# Changing a nanobody at its interface with ribonuclease P protein component 4

The target is archaeal ribonuclease P protein component 4: MVKVSIKTARQQTAKSRIKTLFEEAEKRQQYAKRYITLARKIAQKNNVRIPLELRRRFCKNCNAYLIPGKNCRIRTYKQKVIIRCLECHTIKRIPVKKR

The starting nanobody is: QVQLQESGGGLVQAGGSLRLSCAASERIDDFYAMGWFRQGPGKEREFAAAIDWILYKTYYADSVKGRFTISRDNDKNTVYLQMNSLKPDDTAVYYCAASRDYGYDRLTKADFYDYWGQGTQVTVSS

Predicted starting complex, target first:
């Protein structure tokens, strides 16, 4: 018998639901903003953080699921990564990492 | 200088599984892409799988899709290739590769990658 707190079990369920919504957003891109919006609400309600690898996949401003070459542009400039959402034109800059 | 070291290759019967590891001498999150290529007997080096460090998306050649899974462990500075349902056609030397450049449309091209490991032999018997 695995001892799991009610809080921990709820958070594990929330993480699984978030992962599923990101998978569906990739498959059904016309509904992607709805899925991303829901995933963010689930994360907030259950006090869980969306993992970095998933946080990189959507625009925090408009909830678009980012697809390079279609609805976002990613480029490198002077060791910075710049991501531009083409749906709302928000720019995200990934900081230069220390060597 | 960046050093990549593959391990986990070997001989396995068709239908079997292997997990390849690629240990890096530098942090793997300092690259924008890492991937696996393979070269079969008498063939050119071909793309197998890659991971995009920017969006953390995974990419697979059609020939391995559904059977291979690329993953990473930043704490161990290691990228893995889990290979399931292996076929004799998967027999090859498998190379780990890394790039400090971005190019979502170039991740499948060997000339995009600047750093290469020495390779590990995978042999799948019938």
């Amino acid at each position: 018998m695995v001892k799991v707190s009610i809080k921990t079990a709820r958070q594990q369920t929330a993480k699984s639901r978030i992962k599923t919504l990101f998978e569906e957003a990739e498959k059904r891109q016309q509904y992607a903003k709805r899925y991303i919006t829901l995933a963010r609400k689930i994360a907030q309600k259950n006090n869980v953080r969306i993992p970095l690898e998933l946080r990189r996949r959507f625009c925090k401003n408009c909830n678009a699921y980012l697809i390079p070459g279609k609805n976002c542009r990613i480029r490198t400039y002077k060791q910075k990564v710049i991501i531009r959402c083409l749906e709302c034109h928000t720019i995200k800059r990934i900081p230069v990492k220390k060597r | 200088q960046v050093q990549l070291q593959e391990s986990g290759g070997g001989l396995v019967q068709a239908g079997g599984s292997l997990r390849l590891s690629c240990a890096a001498s530098e942090r793997i999150d300092d690259f924008y892409a890492m991937g696996w290529f393979r070269q079969g007997p008498g063939k050119e080096r071909e793309f197998a799988a890659a991971i995009d460090w920017i969006l953390y998306k995974t990419y697979y050649a059609d020939s391995v899709k559904g059977r291979f899974t690329i993953s990473r462990d930043n704490d161990k500075n290691t990228v893995y290739l889990q290979m399931n349902s292996l076929k004799p056609d998967d027999t090859a030397v498998y190379y780990c590769a890394a790039s400090r450049d971005y190019g979502y449309d170039r991740l499948t091209k060997a000339d995009f990658y600047d750093y290469w490991g020495q390779g590990t032999q995978v042999t799948v018997s019938s």

The site combines helical target residues (E26, L52, E53, R56, R57), strand residues (C72, I74, T76, V81, I83) and loops (Y65 to G69, V96 to R99). Numbering runs sequentially along each chain, with no antibody scheme.

All structures and binding outcomes here are computed, not measured. Each mutant is built from and compared with the baseline, the best design up to that point.

## I54V

I54V, in CDR2, is predicted to benefit binding. Isoleucine lies against target V81 and I83, with a backbone hydrogen bond to R56. Valine keeps that bond and V81 but trades I83 for I74, so the shorter branched side chain may fit this hydrophobic strand surface better. This mutant becomes the baseline.

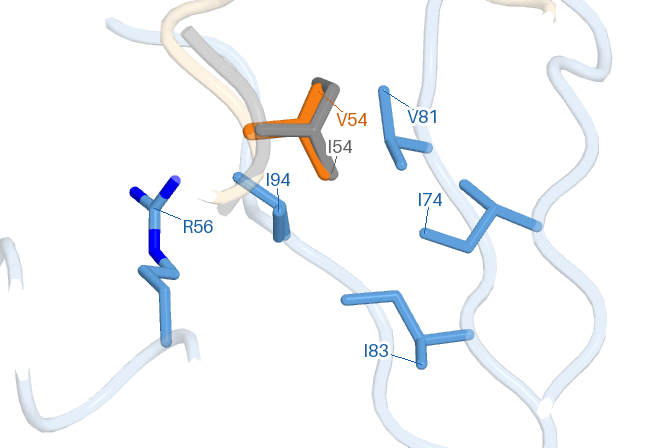
I54V beside target R56, I74, V81 and I83, with the old side chain gray, the new one orange and target residues blue. These views use one predicted model apiece and draw its polar contacts as dashes; some don't hold up in repeat predictions, and the text doesn't count them.

## L55Y/Y56W

The modelled binding of this CDR2 double mutant falls far below the baseline's. Binder L55 normally sits against target R56, P68 and I74, and Y56 against L52, E53 and R56. With both enlarged, no reliable bound arrangement emerges. Crowding is plausible, but neither change can be singled out.

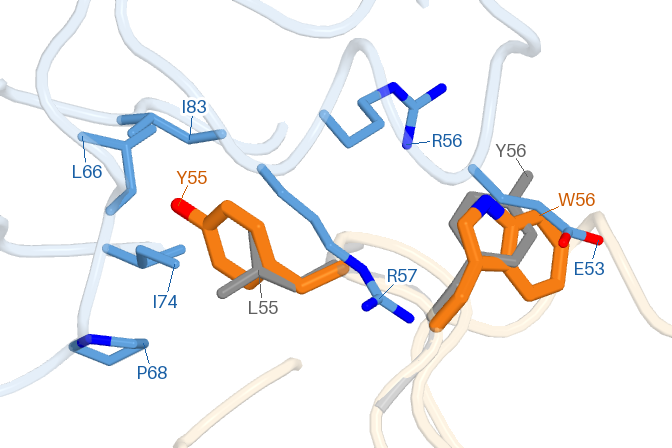
L55Y/Y56W laid onto the earlier design's pose, near target E53, R56, R57, P68 and I74.

## Y104W/F112Y

With Y104W/F112Y in CDR3, the nanobody is expected to bind more weakly. Tryptophan still covers target P68 and G69, and position 112 makes no lasting contact either way. Elsewhere, binder V54 loses target I74, L55 stops resting on R56, and D101 loses its hydrogen bond to T76. Either change could be responsible.

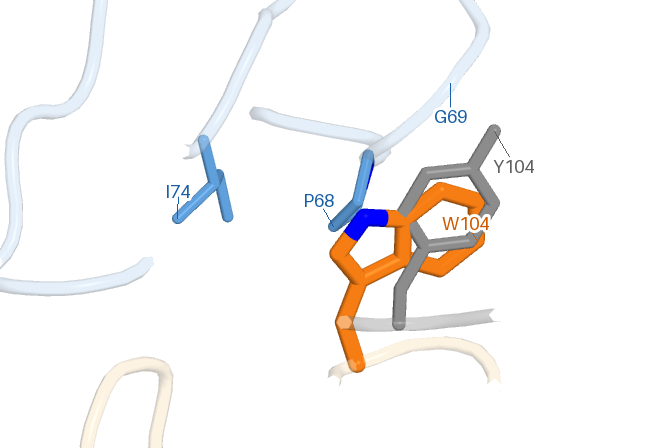
Y104W next to target P68, G69 and I74.

## Y104D

Here Y104D lowers predicted binding. Tyrosine offers a broad ring to target P68 and G69, while the aspartate mutant has no dependable pose. A short, charged side chain probably makes a poor cover for this patch.

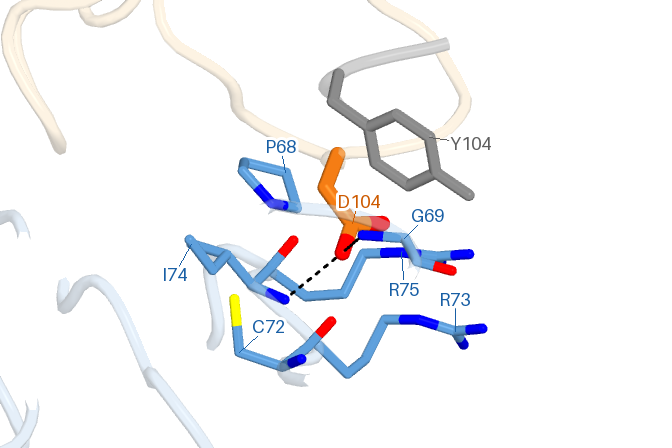
Y104D with target P68, G69 and C72 to R75.

## D30S

D30S, in CDR1, is neutral for predicted binding. Aspartate has no stable target contact in this baseline. Serine touches target R99, as do binder E26 and R100, though R100 also brings a like charge close. These contacts yield no clear gain, and the baseline stays.

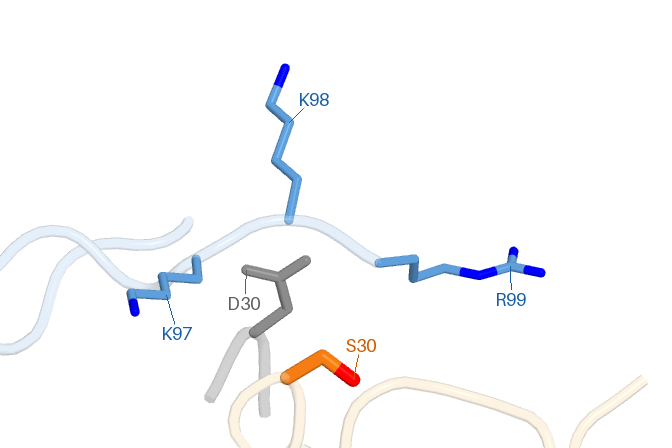
D30S beside target K97, K98 and R99.

## E26W

The E26W mutant underperforms the baseline in predicted binding. Neither residue at this CDR1 position holds a steady target contact. However, binder D29 loses its salt bridge to target K97 and L55 no longer leans on R56, suggesting an indirect effect.

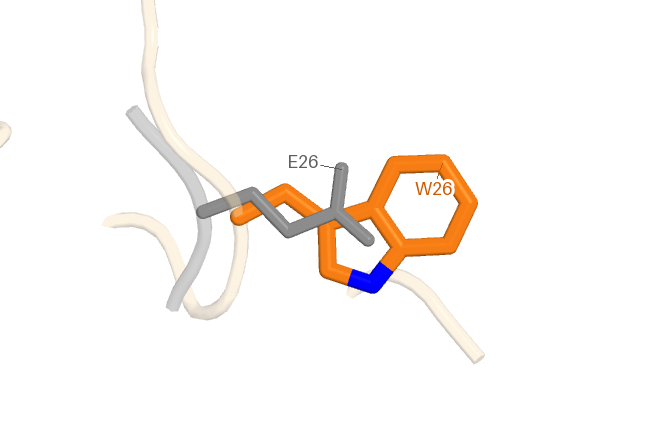
E26W on the binder, with no target residue close enough to be drawn.

## Y32A/L55H

Y32A/L55H is expected to bind far more weakly than the baseline. In CDR1, Y32 rests on target V81 and hydrogen-bonds to the Q79 backbone, while L55 supplies nonpolar contact with P68 and I74. The mutant cannot be placed confidently. Both changes reduce hydrophobic surface, and their effects cannot be separated.

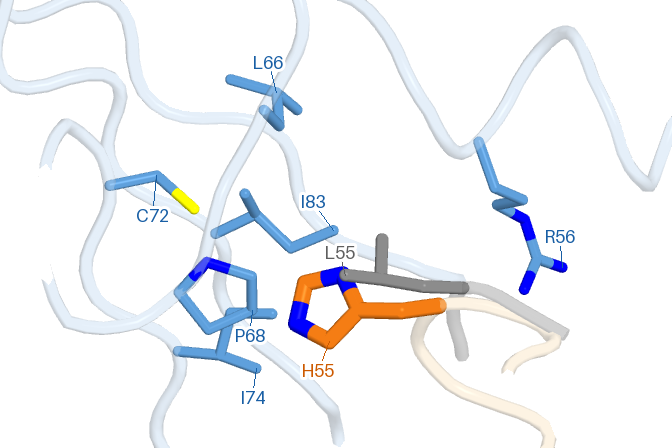
L55H in the double mutant laid onto the earlier design's pose, near target R56, L66, P68 and I74.

## Y104I

Y104I sharply lowers computed binding. Tyrosine's contact with target P68 and G69 gives way to an uncertain pose. Hydrophobicity alone seems insufficient here, perhaps because a branched side chain cannot lie against proline and glycine as a flat ring does.

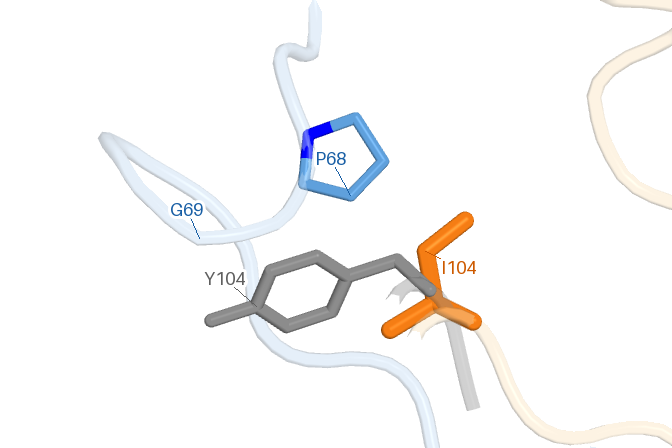
Y104I beside target P68 and G69.

## Y104E

For predicted binding, Y104E is strongly detrimental. Glutamate reaches farther than aspartate but likewise leaves no trustworthy pose. Again, the likely problem is losing the ring over target P68 and G69.

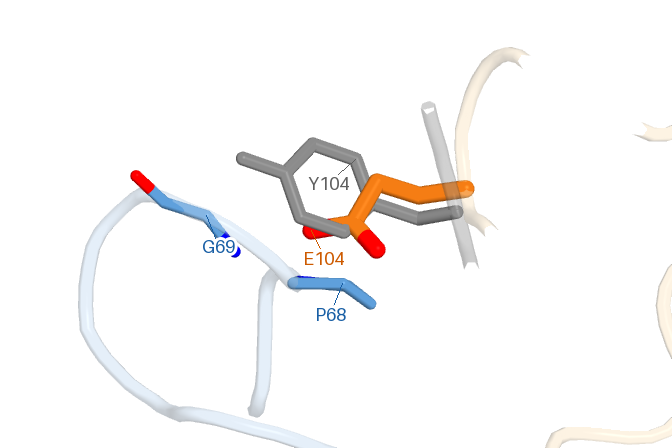
Y104E beside target P68 and G69.

## W53P

The modelled binding of W53P trails the baseline by a wide margin. Binder W53, in CDR2, makes a backbone hydrogen bond with target R56, and the proline mutant finds no convincing placement. Proline restricts the backbone and removes the large ring, either of which could distort the loop.

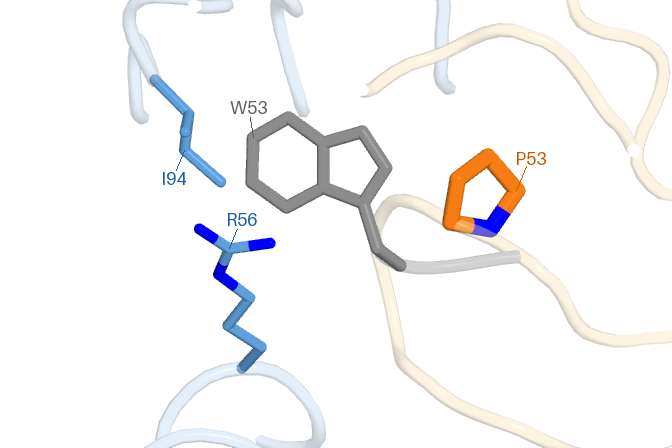
W53P near target R56 and I94.

## E26W/K57Y

E26W/K57Y is predicted to bind more strongly than the baseline. Binder K57, in CDR2, forms a salt bridge with the target's E26. Tyrosine instead lies against target R57 and P68 and hydrogen-bonds to the L66 backbone, while binder V54 picks up I83.

Binder W26 still has no steady contact. Since E26W alone scored worse on the same baseline, the gain probably depends on the tyrosine. Both changes carry forward.

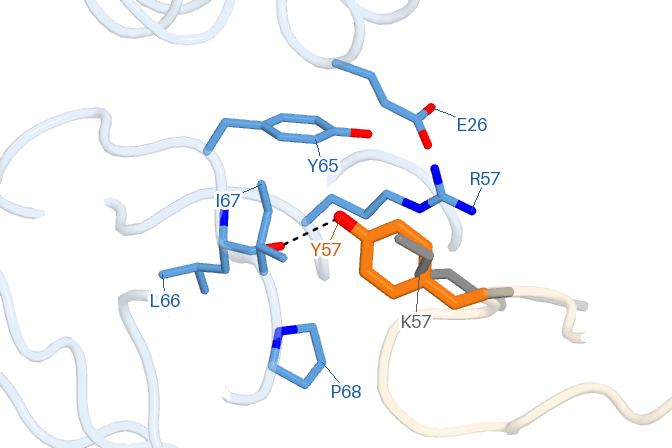
K57Y with target E26, R57 and Y65 to P68.

## Y32L

Here Y32L raises predicted binding. Leucine keeps target V81 but gives up tyrosine's contact with T76 and its hydrogen bond to the Q79 backbone. Binder R100 gains a hydrogen bond to the target K97 backbone, although binder R27 also nears K97's like charge. A smaller hydrophobic residue may let the neighboring loops settle better. This is the new baseline.

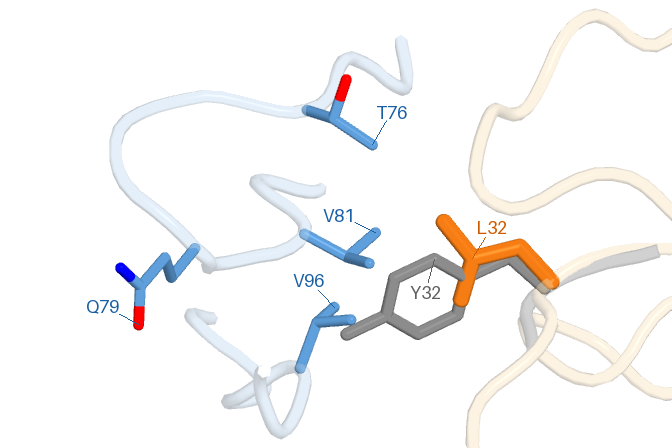
Y32L near target T76, Q79, V81 and V96.

## Y56L

Y56L is highly detrimental to modelled binding. Leucine retains tyrosine's contacts with target L52, E53 and R56, and the backbone bond to R57. The losses lie elsewhere: binder L55's packing on R56, R72's salt bridge to E53 and R100's bond to K97. The ring may help hold the wider interface in position.

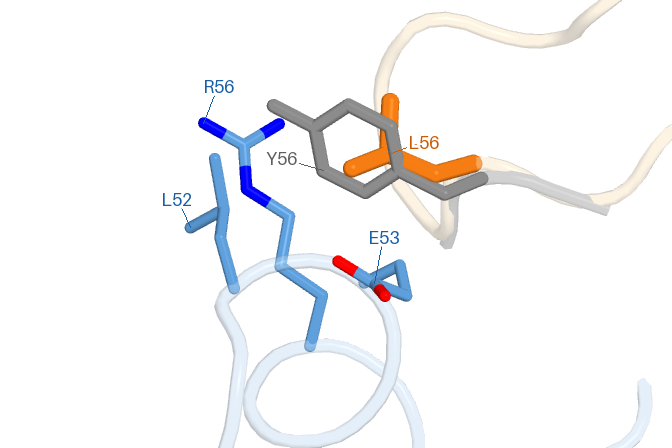
Y56L against target L52, E53 and R56.

## Y102N

In predicted binding, the CDR3 mutant Y102N falls well short of the baseline. Both residues touch target I74, so the contacts alone do not explain the drop. A small polar amide may simply cover isoleucine less well than an aromatic ring.

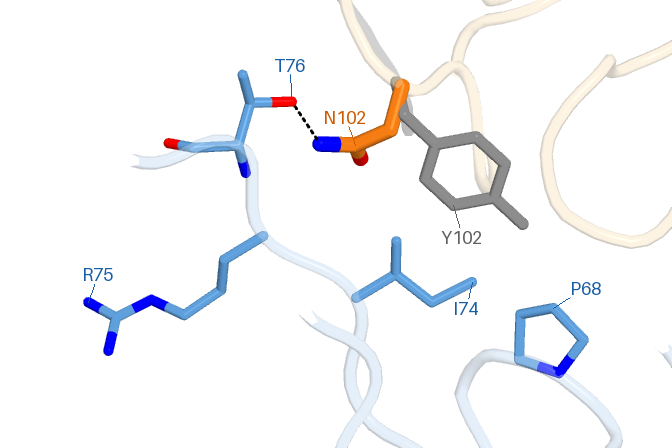
Y102N with target P68, I74, R75 and T76.

## L55N

L55N is expected to bind much more weakly. Leucine nestles among target R56, L66, P68 and I74, with a backbone hydrogen bond to R57. Asparagine replaces all of this with a bond to the R56 backbone, and binder R100 loses its bond to K97. The two side chains are similar in size, which points to a need for nonpolar character.

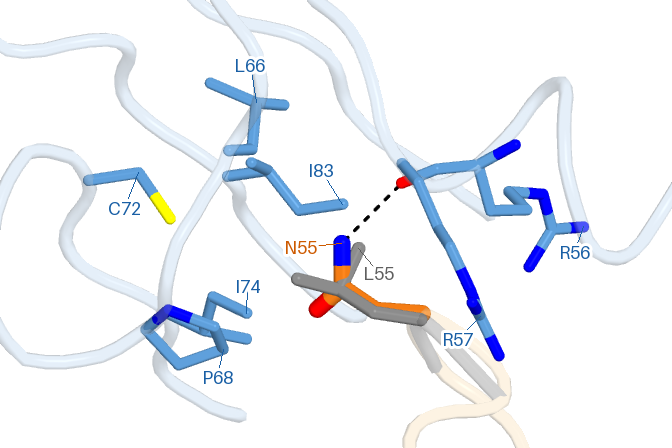
L55N among target R56, R57, L66, P68 and I74.

## D30I

D30I raises computed binding. In this baseline, aspartate forms a salt bridge with target R99. Isoleucine instead rests against K97 and R99, and binder D29 gains packing and a salt bridge with K97. Lysine and arginine have long hydrocarbon stems, which isoleucine probably covers better than aspartate or serine can. The change is kept.

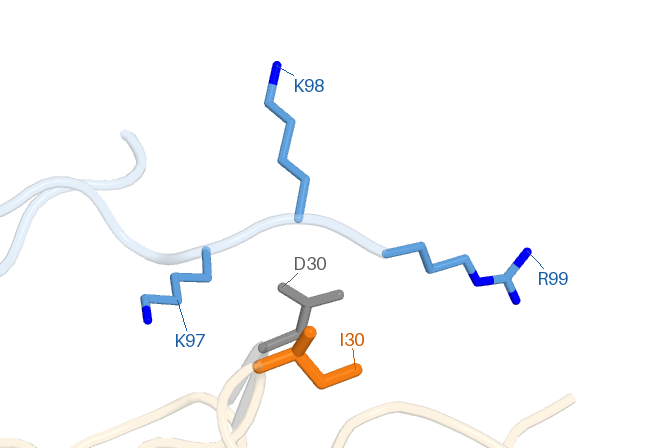
D30I beside target K97, K98 and R99.

## Y57K

Restoring lysine with Y57K is detrimental to predicted binding. The salt bridge to target E26 returns, but tyrosine's contacts with R57, P68 and the L66 backbone disappear, and binder L55 loses L66. This reversal isolates position 57 and supports crediting tyrosine for the earlier gain.

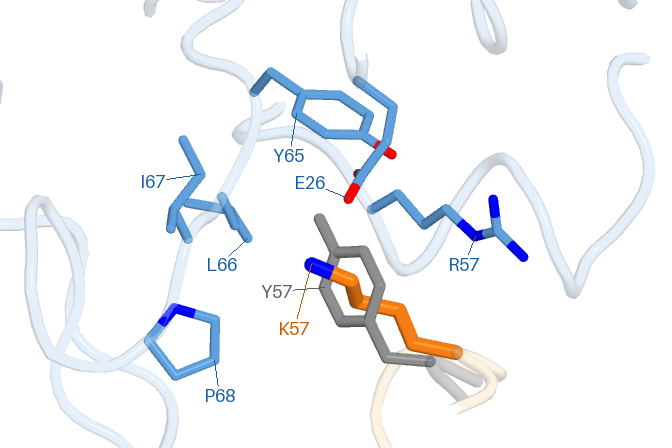
Y57K with target E26, R57 and Y65 to P68.

## Y57H

Y57H also underperforms the baseline in modelled binding. Histidine keeps target R57 but loses P68 and the hydrogen bond to L66. A ring alone appears insufficient, and tyrosine's length and hydroxyl probably matter.

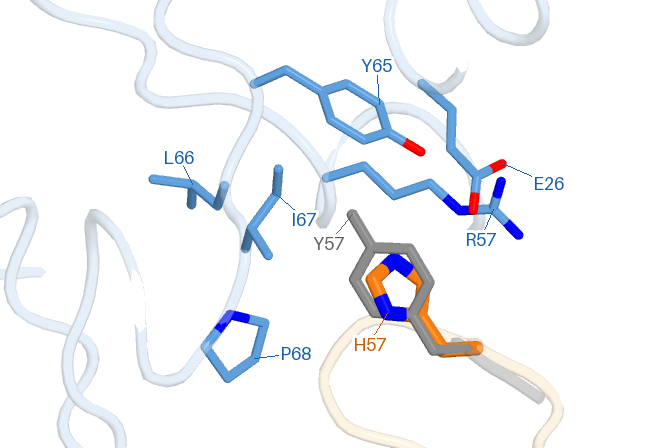
Y57H with target E26, R57 and Y65 to P68.

## L32Y

With L32Y, the nanobody is expected to bind far more weakly. Tyrosine keeps target V81, adds T76 and Q79, and recovers its hydrogen bond to the Q79 backbone. These extra contacts do not explain the decline, but the outcome agrees with the earlier preference for leucine.

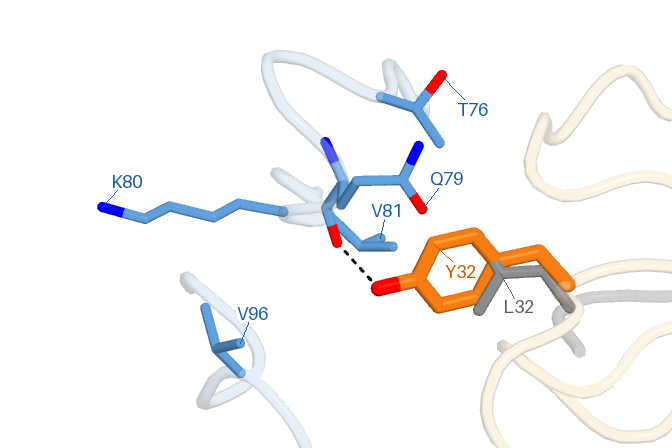
L32Y near target T76, Q79, K80, V81 and V96.

## What the predictions favor

The best design overall carries E26W/D30I/Y32L/I54V/K57Y: QVQLQESGGGLVQAGGSLRLSCAASWRIDIFLAMGWFRQGPGKEREFAAAIDWVLYYTYYADSVKGRFTISRDNDKNTVYLQMNSLKPDDTAVYYCAASRDYGYDRLTKADFYDYWGQGTQVTVSS

Its modelled interface is confident, and its predicted binding is far better than the starting nanobody's. Binder W26 now touches target R99, though its own benefit remains unproven.

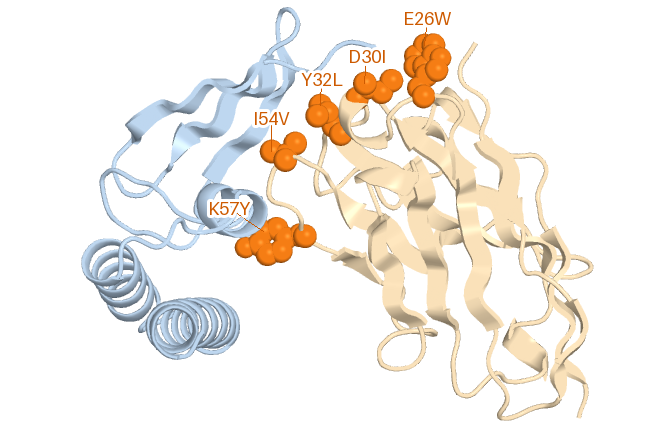
The whole final complex, with the target pale blue, the binder pale orange and side chains that differ from the start as orange spheres.

The predictions favor an interface centered on CDR2, whose backbone bonds to target R56 and R57. It wants W53 retained, a compact valine at 54 against I74, V81 and I83, and a nonpolar leucine at 55. Tyrosine suits both 56, along the helix, and 57, where it reaches P68 and the L66 backbone.

In CDR3, the models prefer tyrosine at 102 on target I74 and at 104 over P68 and G69. In CDR1, they prefer aliphatic side chains: leucine at 32 on target V81, and isoleucine at 30 along K97 and R99, beside the salt bridge from binder D29.

The changes to avoid are proline at 53, a small polar residue at 55 or 102, enlarging 55 and 56 together, tyrosine at 32, and giving up the tyrosines at 56, 57 or 104. Although the site is rich in positive charge, well-fitted packing is predicted to beat a salt bridge at both 30 and 57.